# Substitutions in a minibinder against a universal stress protein

A tryptophan on a helix is the most distinctive residue of this binding site, which also takes in a β-strand and a glycine-rich loop. The target is a nucleotide-binding universal stress protein of the UspA family, from Alphaproteobacteria. All structures here are computed, and every effect on binding is a prediction model's judgment of the interface, with nothing measured.

Target sequence: MIERIVVGTDGSGEAERAVIWAGELAANLDAELLVVHVFETDPARLPGGYAVLSEDELRRLREQAQRCLDGDWTACLKDASARFRTIRIEGNAAGALIDLAEREEADLLVAGSRGRGGFAELLLGSVGHQLVLHAKVPVTIVPSR

Starting binder, 63 residues: MSKVKISKELLELLIKINKSLIEKYDDGVGFFAYKGYKFKIFKDNEIEVRDKNGEEVELVIEE

Folding the sequences together gives this model.
């Protein structure tokens, strides 16, 4: 039984298609949808890296990501009947999504793809590739077209 | 050829939930991953499974 679905988003077109599809699925199954954004702190911008962002700059970037997640990145869901909530977490994108899916007891992860290769092969971004390899729950890949 | 095992119940559920993707895209292929394997579902419900290296894998359906 699928009662909880996690879909990752970074605001890209492929992520939007995955969010739309996951919303339709969640509505059809009467499942809860978790729309998750992983805010990655660039290692080169951390203390000891190439550059350091100030606490004020990091705060502003986090707030902007939260506004996008609650607004434009989930606007496609506002007319849908799906029950959803947004979650922003920090860390390595694939690892954080996998860990969140475990903590939330999700039954399915949904991710977008970058397109199709020859012979119906999927082109995955780095996050999608890592989810396919390492997720402990099934992963549905939504093609880009 | 290596093998991946999946229960009949889980496989049927994953096919059902991915069916909209099969019907929506031009080549009629749905996709999901399970335990690191890539599953491709065709319009006739045939399934092709490949491992992380792209090598074809035998699907073993457990009752």
């Amino acid at each position: 039984m699928i009662e909880r679905i996690v879909v990752g988003t970074d605001g890209s077109g492929e992520a939007e298609r995955a969010v739309i599809w996951a919303g339709e699925l969640a509505a059809n199954l009467d499942a809860e949808l978790l729309v998750v954004h992983v805010f990655e702190t660039d290692p080169a911008r951390l203390p000891g890296g190439y550059a350091v962002l100030s606490e004020d700059e990091l705060r502003r970037l986090r707030e902007q990501a939260q506004r996008c997640l609650d607004g434009d990145w989930t606007a496609c869901l506002k007319d849908a009947s799906a029950r959803f909530r947004t979650i922003r977490i920090e860390g390595n994108a694939a690892g954080a999504l996998i860990d969140l899916a475990e903590r939330e007891e999700a039954d399915l992860l949904v991710a977008g793809s970058r397109g199709r290769g020859g012979f119906a092969e999927l082109l995955l971004g780095s996050v999608g590739h890592q989810l396919v390899l390492h997720a402990k729950v099934p992963v549905t890949i939504v093609p880009s077209r | 050829m290596s093998k991946v095992k999946i229960s009949k119940e889980l496989l049927e559920l994953l096919i059902k939930i991915n069916k909209s993707l099969i019907e929506k895209y031009d080549d009629g292929v749905g996709f999901f991953a399970y335990k690191g394997y890539k599953f491709k579902i065709f319009k006739d419900n045939e399934i092709e499974v490949r491992d992380k290296n792209g090598e074809e894998v035998e699907l073993v359906i457990e009752e």

At the start, the binder's first helix lies against that tryptophan, target W21, and against target I2 and L25. In the binder's second strand, F31 and A33 form backbone hydrogen bonds with target I141 and V139. Each trial makes substitutions in the incumbent, the best binder so far, and is compared with it.

## Trial 1: K24F

K24F is predicted to improve binding and is carried forward. The lysine, in the binder's helix, only grazes target R145. The phenylalanine rests on target P143 and makes a backbone hydrogen bond to target R116. Aromatic rings pack well on proline, which may contribute. The pose also shifts, and the salt bridge to target R116 passes from binder D27 to D26.

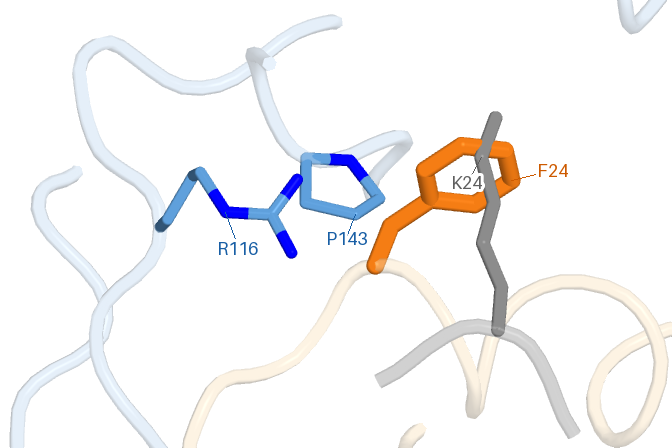
K24F near target R116 and P143, with the old binder laid onto the new pose; old side chains are gray, new ones orange and target residues blue. The close-ups each come from a single predicted structure, whose polar contacts are dashed; the text counts only contacts that most of the models share.

## Trial 2: N18Q, D26R and G36L

With N18Q, D26R and G36L, the binder is far less likely to bind, by the model, which cannot place it reliably. In the incumbent, N18 hydrogen-bonds to target T140, D26 pairs with target R116, and G36 sits lightly against target V132 and L133. Charge repulsion or crowding could be responsible, but the three effects cannot be separated.

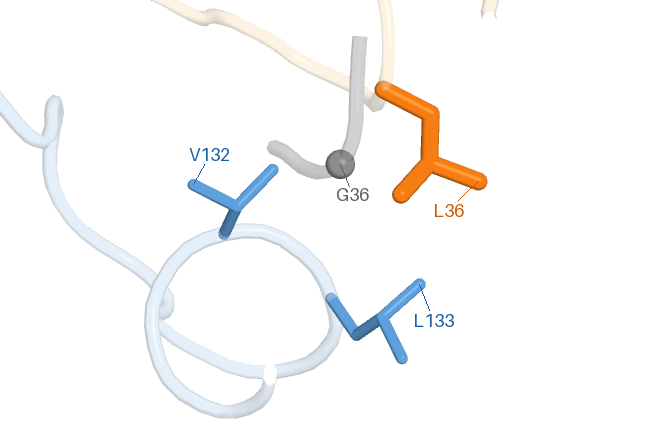
G36L beside target V132 and L133.

## Trial 3: K38Q

K38Q is predicted to be tolerated, without displacing the incumbent. The lysine, on the binder's third strand, lies against target F119 and V132, and the glutamine keeps only V132. The positive charge appears dispensable beside these nonpolar residues.

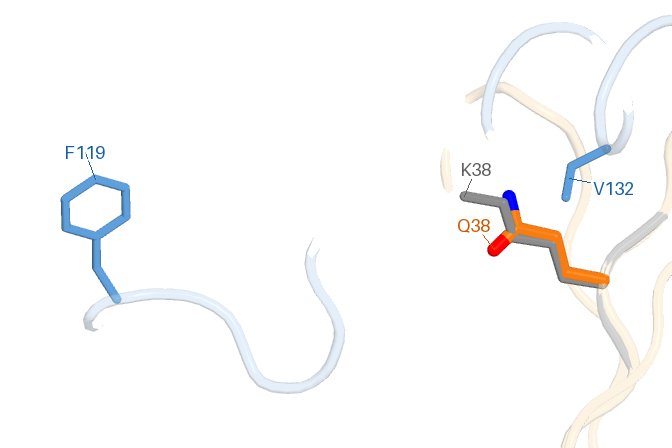
K38Q with target F119 and V132.

## Trial 4: E9K

Predicted affinity is essentially unchanged by E9K, so the incumbent stays. Both side chains reach from the binder's helix to just brush target M1. A charge reversal probably matters little at such a peripheral position.

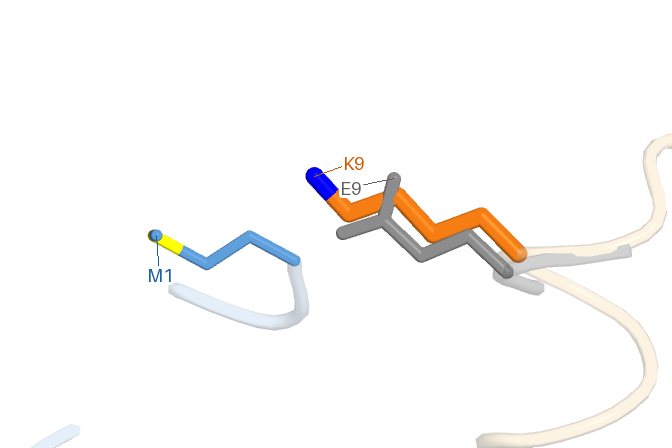
E9K near target M1.

## Trial 5: D26K, V29S and K38R

Together, D26K, V29S and K38R perform on a par with the incumbent in silico and are not retained. K26 gives up the salt bridge to target R116, S29 loses a faint contact with target F119, and R38 keeps target V132 but not F119. The salt bridge therefore seems inessential, and a positive charge at binder position 26 need not be harmful.

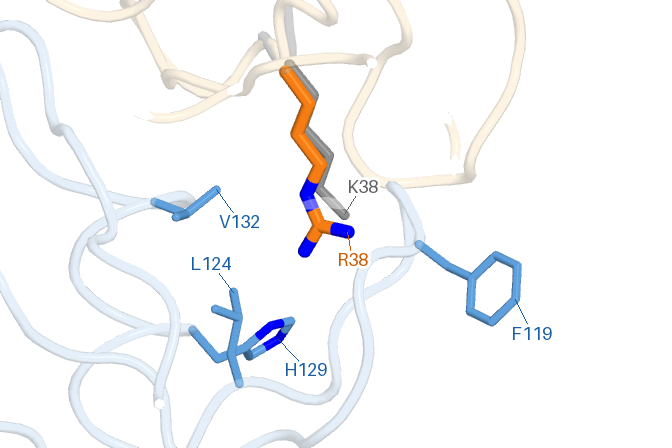
K38R among target F119, L124, H129 and V132.

## Trial 6: A33E, K38D and F39L

The combination of A33E, K38D and F39L is predicted to be severely damaging, and no dependable complex emerges. Binder A33 and K38 had both packed against target V132, while F39 hardly reached target F119. Burying carboxylates against a nonpolar surface costs them their water, a plausible cause, though no single substitution can be blamed.

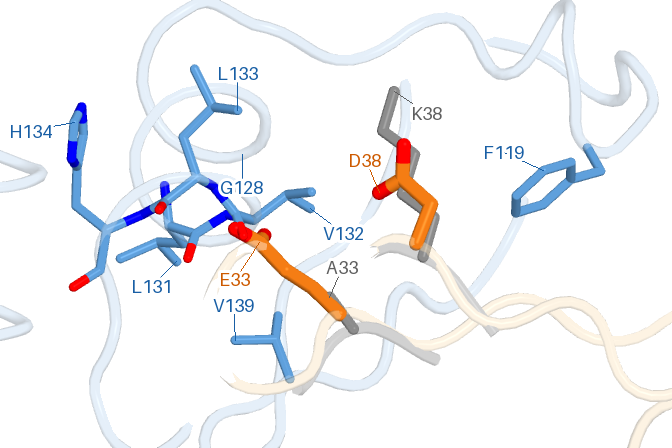
A33E and K38D near target F119, V132 and V139, with the variant laid onto the earlier design's pose.

## Trial 7: A33R

A33R alone underperforms drastically in silico, again leaving the pose uncertain. The alanine sits where the two strands pair, with its methyl group against target V132 and its backbone bonded to target V139. A long, charged side chain is probably hard to accommodate in this hydrophobic spot.

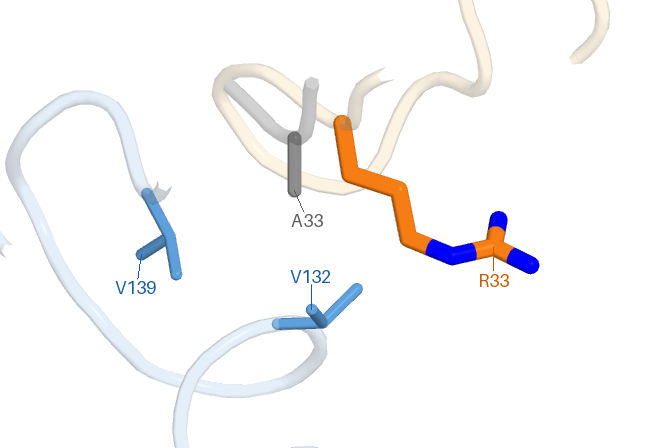
A33R with target V132 and V139.

## Trial 8: F32H and K38Q

Predicted affinity is much higher with F32H and K38Q, and both enter the incumbent. F32, in the pairing strand, only skims target V139, whereas H32 packs against target T140 and hydrogen-bonds to it. Q38 draws back to light contact with target A120 and V132.

The pose shifts: binder I17 leaves target L25 for I2, L108 and T140, and binder N18 loses its hydrogen bond to T140. Since K38Q alone was neutral, the histidine is the likelier cause, perhaps because its ring offers the threonine a polar partner. It is not tested alone, however.

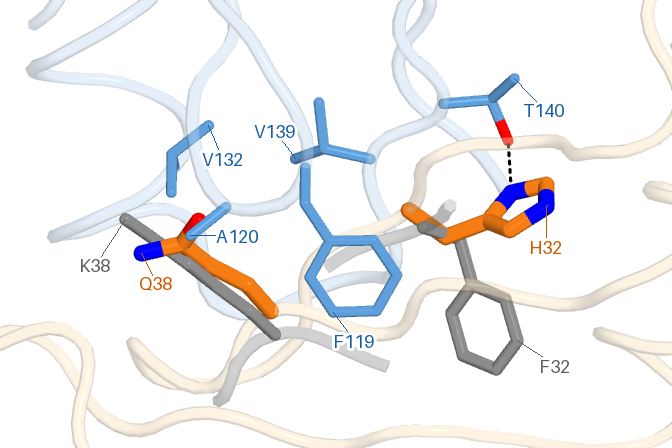
F32H and K38Q with target F119, A120, V132, V139 and T140.

## Trial 9: A33F

A33F makes no appreciable difference to predicted binding, and the alanine stays. The ring preserves the backbone bond to target V139 and extends the packing from target V132 to L122 and I141. There is evidently room for a flat nonpolar group, which suggests that arginine's difficulty was more than bulk.

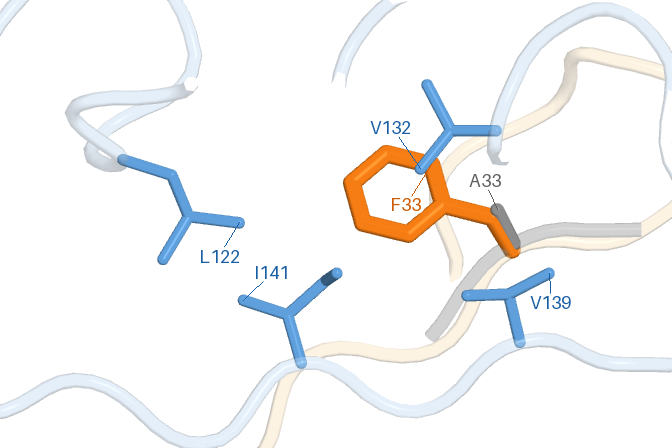
A33F among target L122, V132, V139 and I141.

## Trial 10: K16F and G36Y

The model finds the binder about as likely to bind with K16F and G36Y, and neither is adopted. F16, in the helix, packs on target L29, which the lysine scarcely reached. Y36, in a loop, adds target L133 while keeping the glycine's backbone hydrogen bond to target V132. More hydrophobic contact does not automatically improve a prediction.

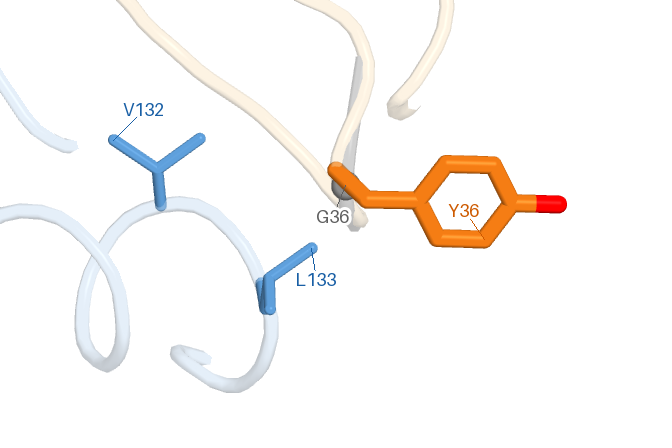
G36Y beside target V132 and L133.

## Trial 11: G36L

G36L is predicted to impair binding and is set aside. Like the tyrosine, leucine packs against target L133, but the backbone hydrogen bond to target V132 disappears. That difference suggests the loop's backbone geometry matters more than its side-chain packing.

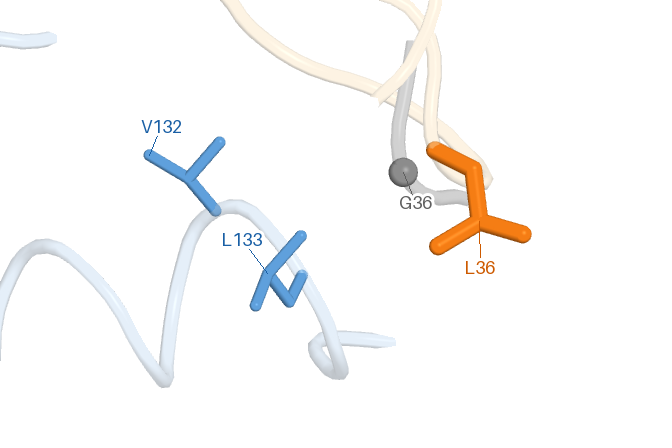
G36L with target V132 and L133.

## Trial 12: L13E

L13E is neutral in silico, leaving the incumbent in place. The leucine, in the helix, packs on target I2. The glutamate instead lies against target M1 and hydrogen-bonds to its backbone, so a polar contact may compensate for the lost nonpolar one.

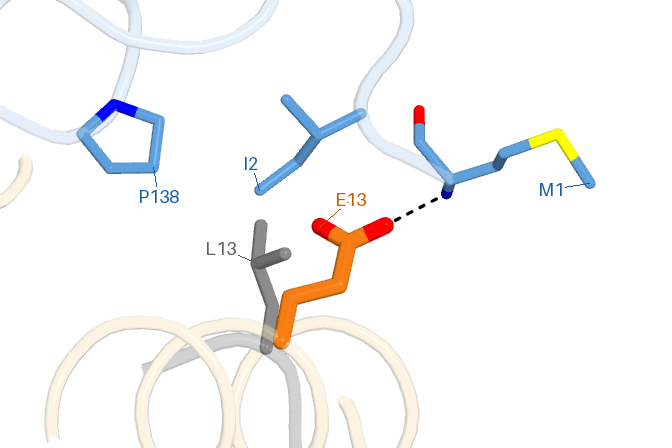
L13E near target M1, I2 and P138.

## Trial 13: E48Q

With E48Q, predicted affinity holds steady, and the glutamate is kept. On the binder's fourth strand, E48 packs against target F119, while Q48 makes only glancing contact. Neither the charge nor this packing seems important.

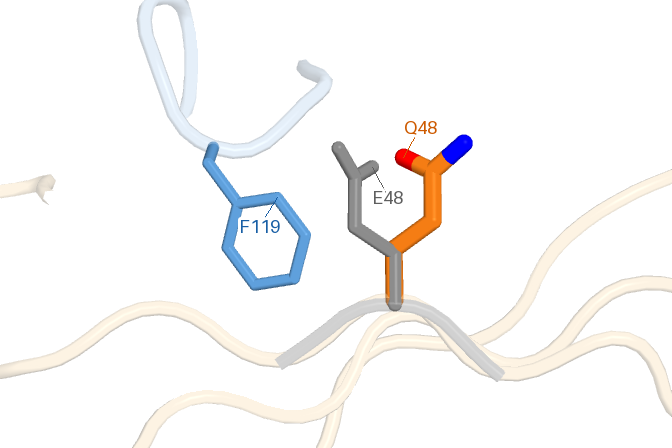
E48Q next to target F119.

## Trial 14: F24W, F31Y and R50L

F24W, F31Y and R50L are predicted to be tolerated as a group, but do not replace the incumbent. Binder F24 by now packs on target I20, W21 and E24; the tryptophan does the same and adds a hydrogen bond to E24. Y31 trades target R116 for G117, G118 and F119, hydrogen-bonding to the G117 backbone. L50 loses the arginine's contact with target F119, so gains and losses may cancel.

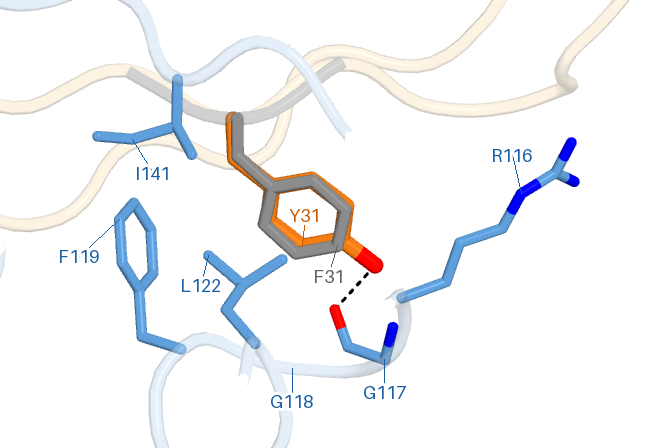
F31Y with target R116, G117, G118, F119, L122 and I141.

## Trial 15: F31Y, A33W and F42V

The variant carrying F31Y, A33W and F42V underperforms in silico and is dropped. W33 reaches target L122, V132 and I141, while position 42 stays clear of the target. Y31 keeps target L122 but loses R116 and the backbone bond to I141, and binder G36 loses its bond to target V132. The large indole may pry the backbones apart, although its effect is not isolated.

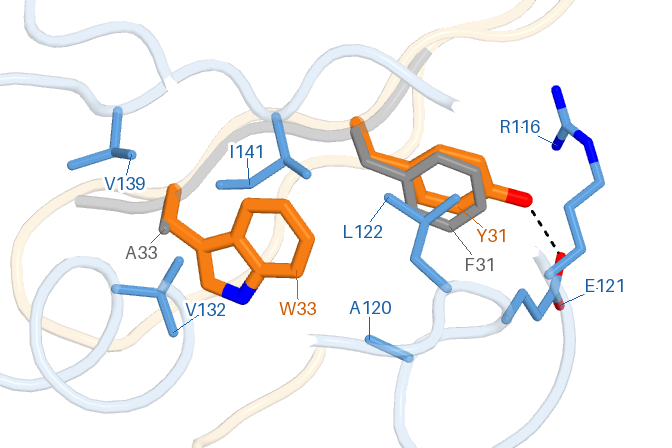
F31Y and A33W among target R116, L122, V132, V139 and I141.

## Trial 16: Y25Q, G28D and F31Y

Y25Q, G28D and F31Y together are predicted to be advantageous, and all three are carried forward. In the loop after the helix, Q25 stays on target P143 but loses the tyrosine's hydrogen bond to target R116, and D28 makes no lasting contact. Y31 moves from target R116 and L122 to G117, G118 and F119, keeping its backbone bond to target I141.

Glycines leave a backbone exposed for a ring to lie against, which may help. Yet F31Y has also appeared in a neutral and a weaker prediction, so the credit belongs to the combination.

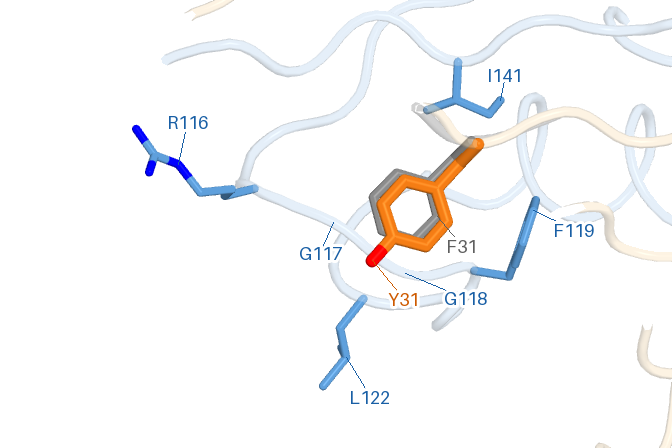
F31Y shown with target R116, G117, G118, F119, L122 and I141.

## Trial 17: L21M and H32E

Predicted affinity is lower with L21M and H32E, and neither is kept. M21, in the helix, retains the leucine's contact with target W21 and adds V142. E32 packs on and hydrogen-bonds to target T140, just as histidine does. The contacts do not explain the decline, though partly burying a charge is one possibility.

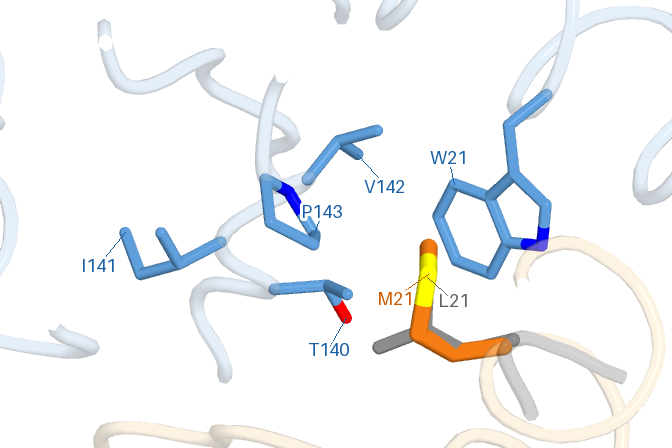
L21M with target W21, T140, I141, V142 and P143.

## Trial 18: A33V

A33V makes the binder less likely to bind, by the model, so alanine remains. Valine keeps both the packing on target V132 and the backbone bond to target V139, leaving no obvious cause. Because phenylalanine was tolerated, branching close to the backbone is a likelier problem than size.

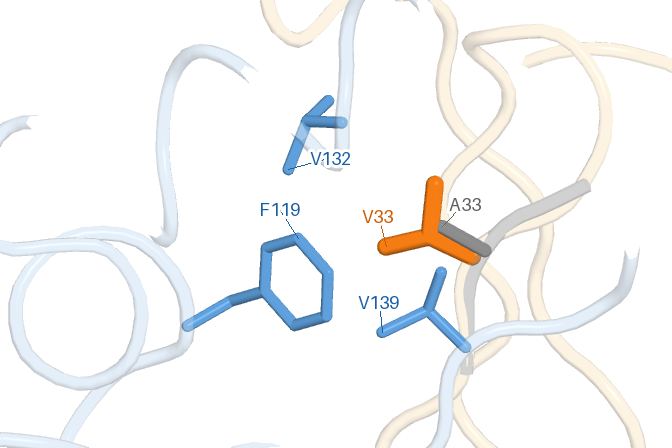
A33V with target F119, V132 and V139.

## The resulting design

The best design overall comes from trial 16 and carries K24F, Y25Q, G28D, F31Y, F32H and K38Q. It far outperforms the starting binder in silico, and its interface is predicted with confidence.

Final sequence: MSKVKISKELLELLIKINKSLIEFQDDDVGYHAYKGYQFKIFKDNEIEVRDKNGEEVELVIEE

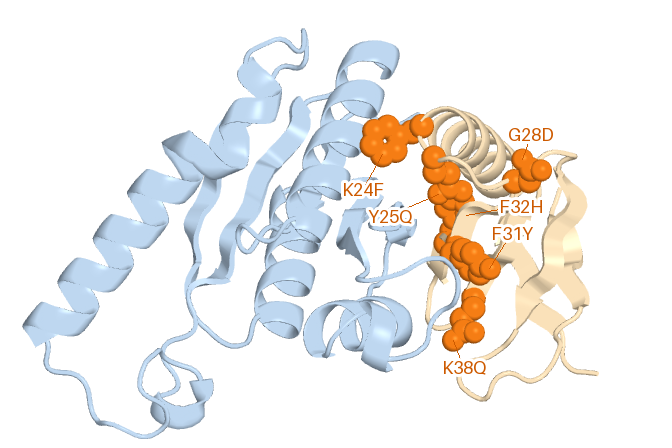
The whole final complex, with the target pale blue, the binder pale orange and side chains that differ from the start as orange spheres.

## What this target wants from a binder

The predictions favor a binder strand paired with target V139 to I141, through backbone bonds from positions 31 and 33. Between them, they favor histidine at 32, facing target T140. Position 31 carries an aromatic ring by the target's glycine-rich loop, and binder Y34 covers target V137 and P138. Alanine suffices at 33 against target V132, with phenylalanine tolerated.

On the helix, the predictions favor an aromatic residue at 24 over lysine. In the final model, it joins binder I17, S20 and L21 around target W21. Binder positions 9, 13 and 48 accept the polar or charged replacements tried, and 38 accepts glutamine or arginine.

The predictions argue against charge or valine at binder position 33, leucine at 36, and changes that break backbone hydrogen bonds to the target, even when they add hydrophobic packing.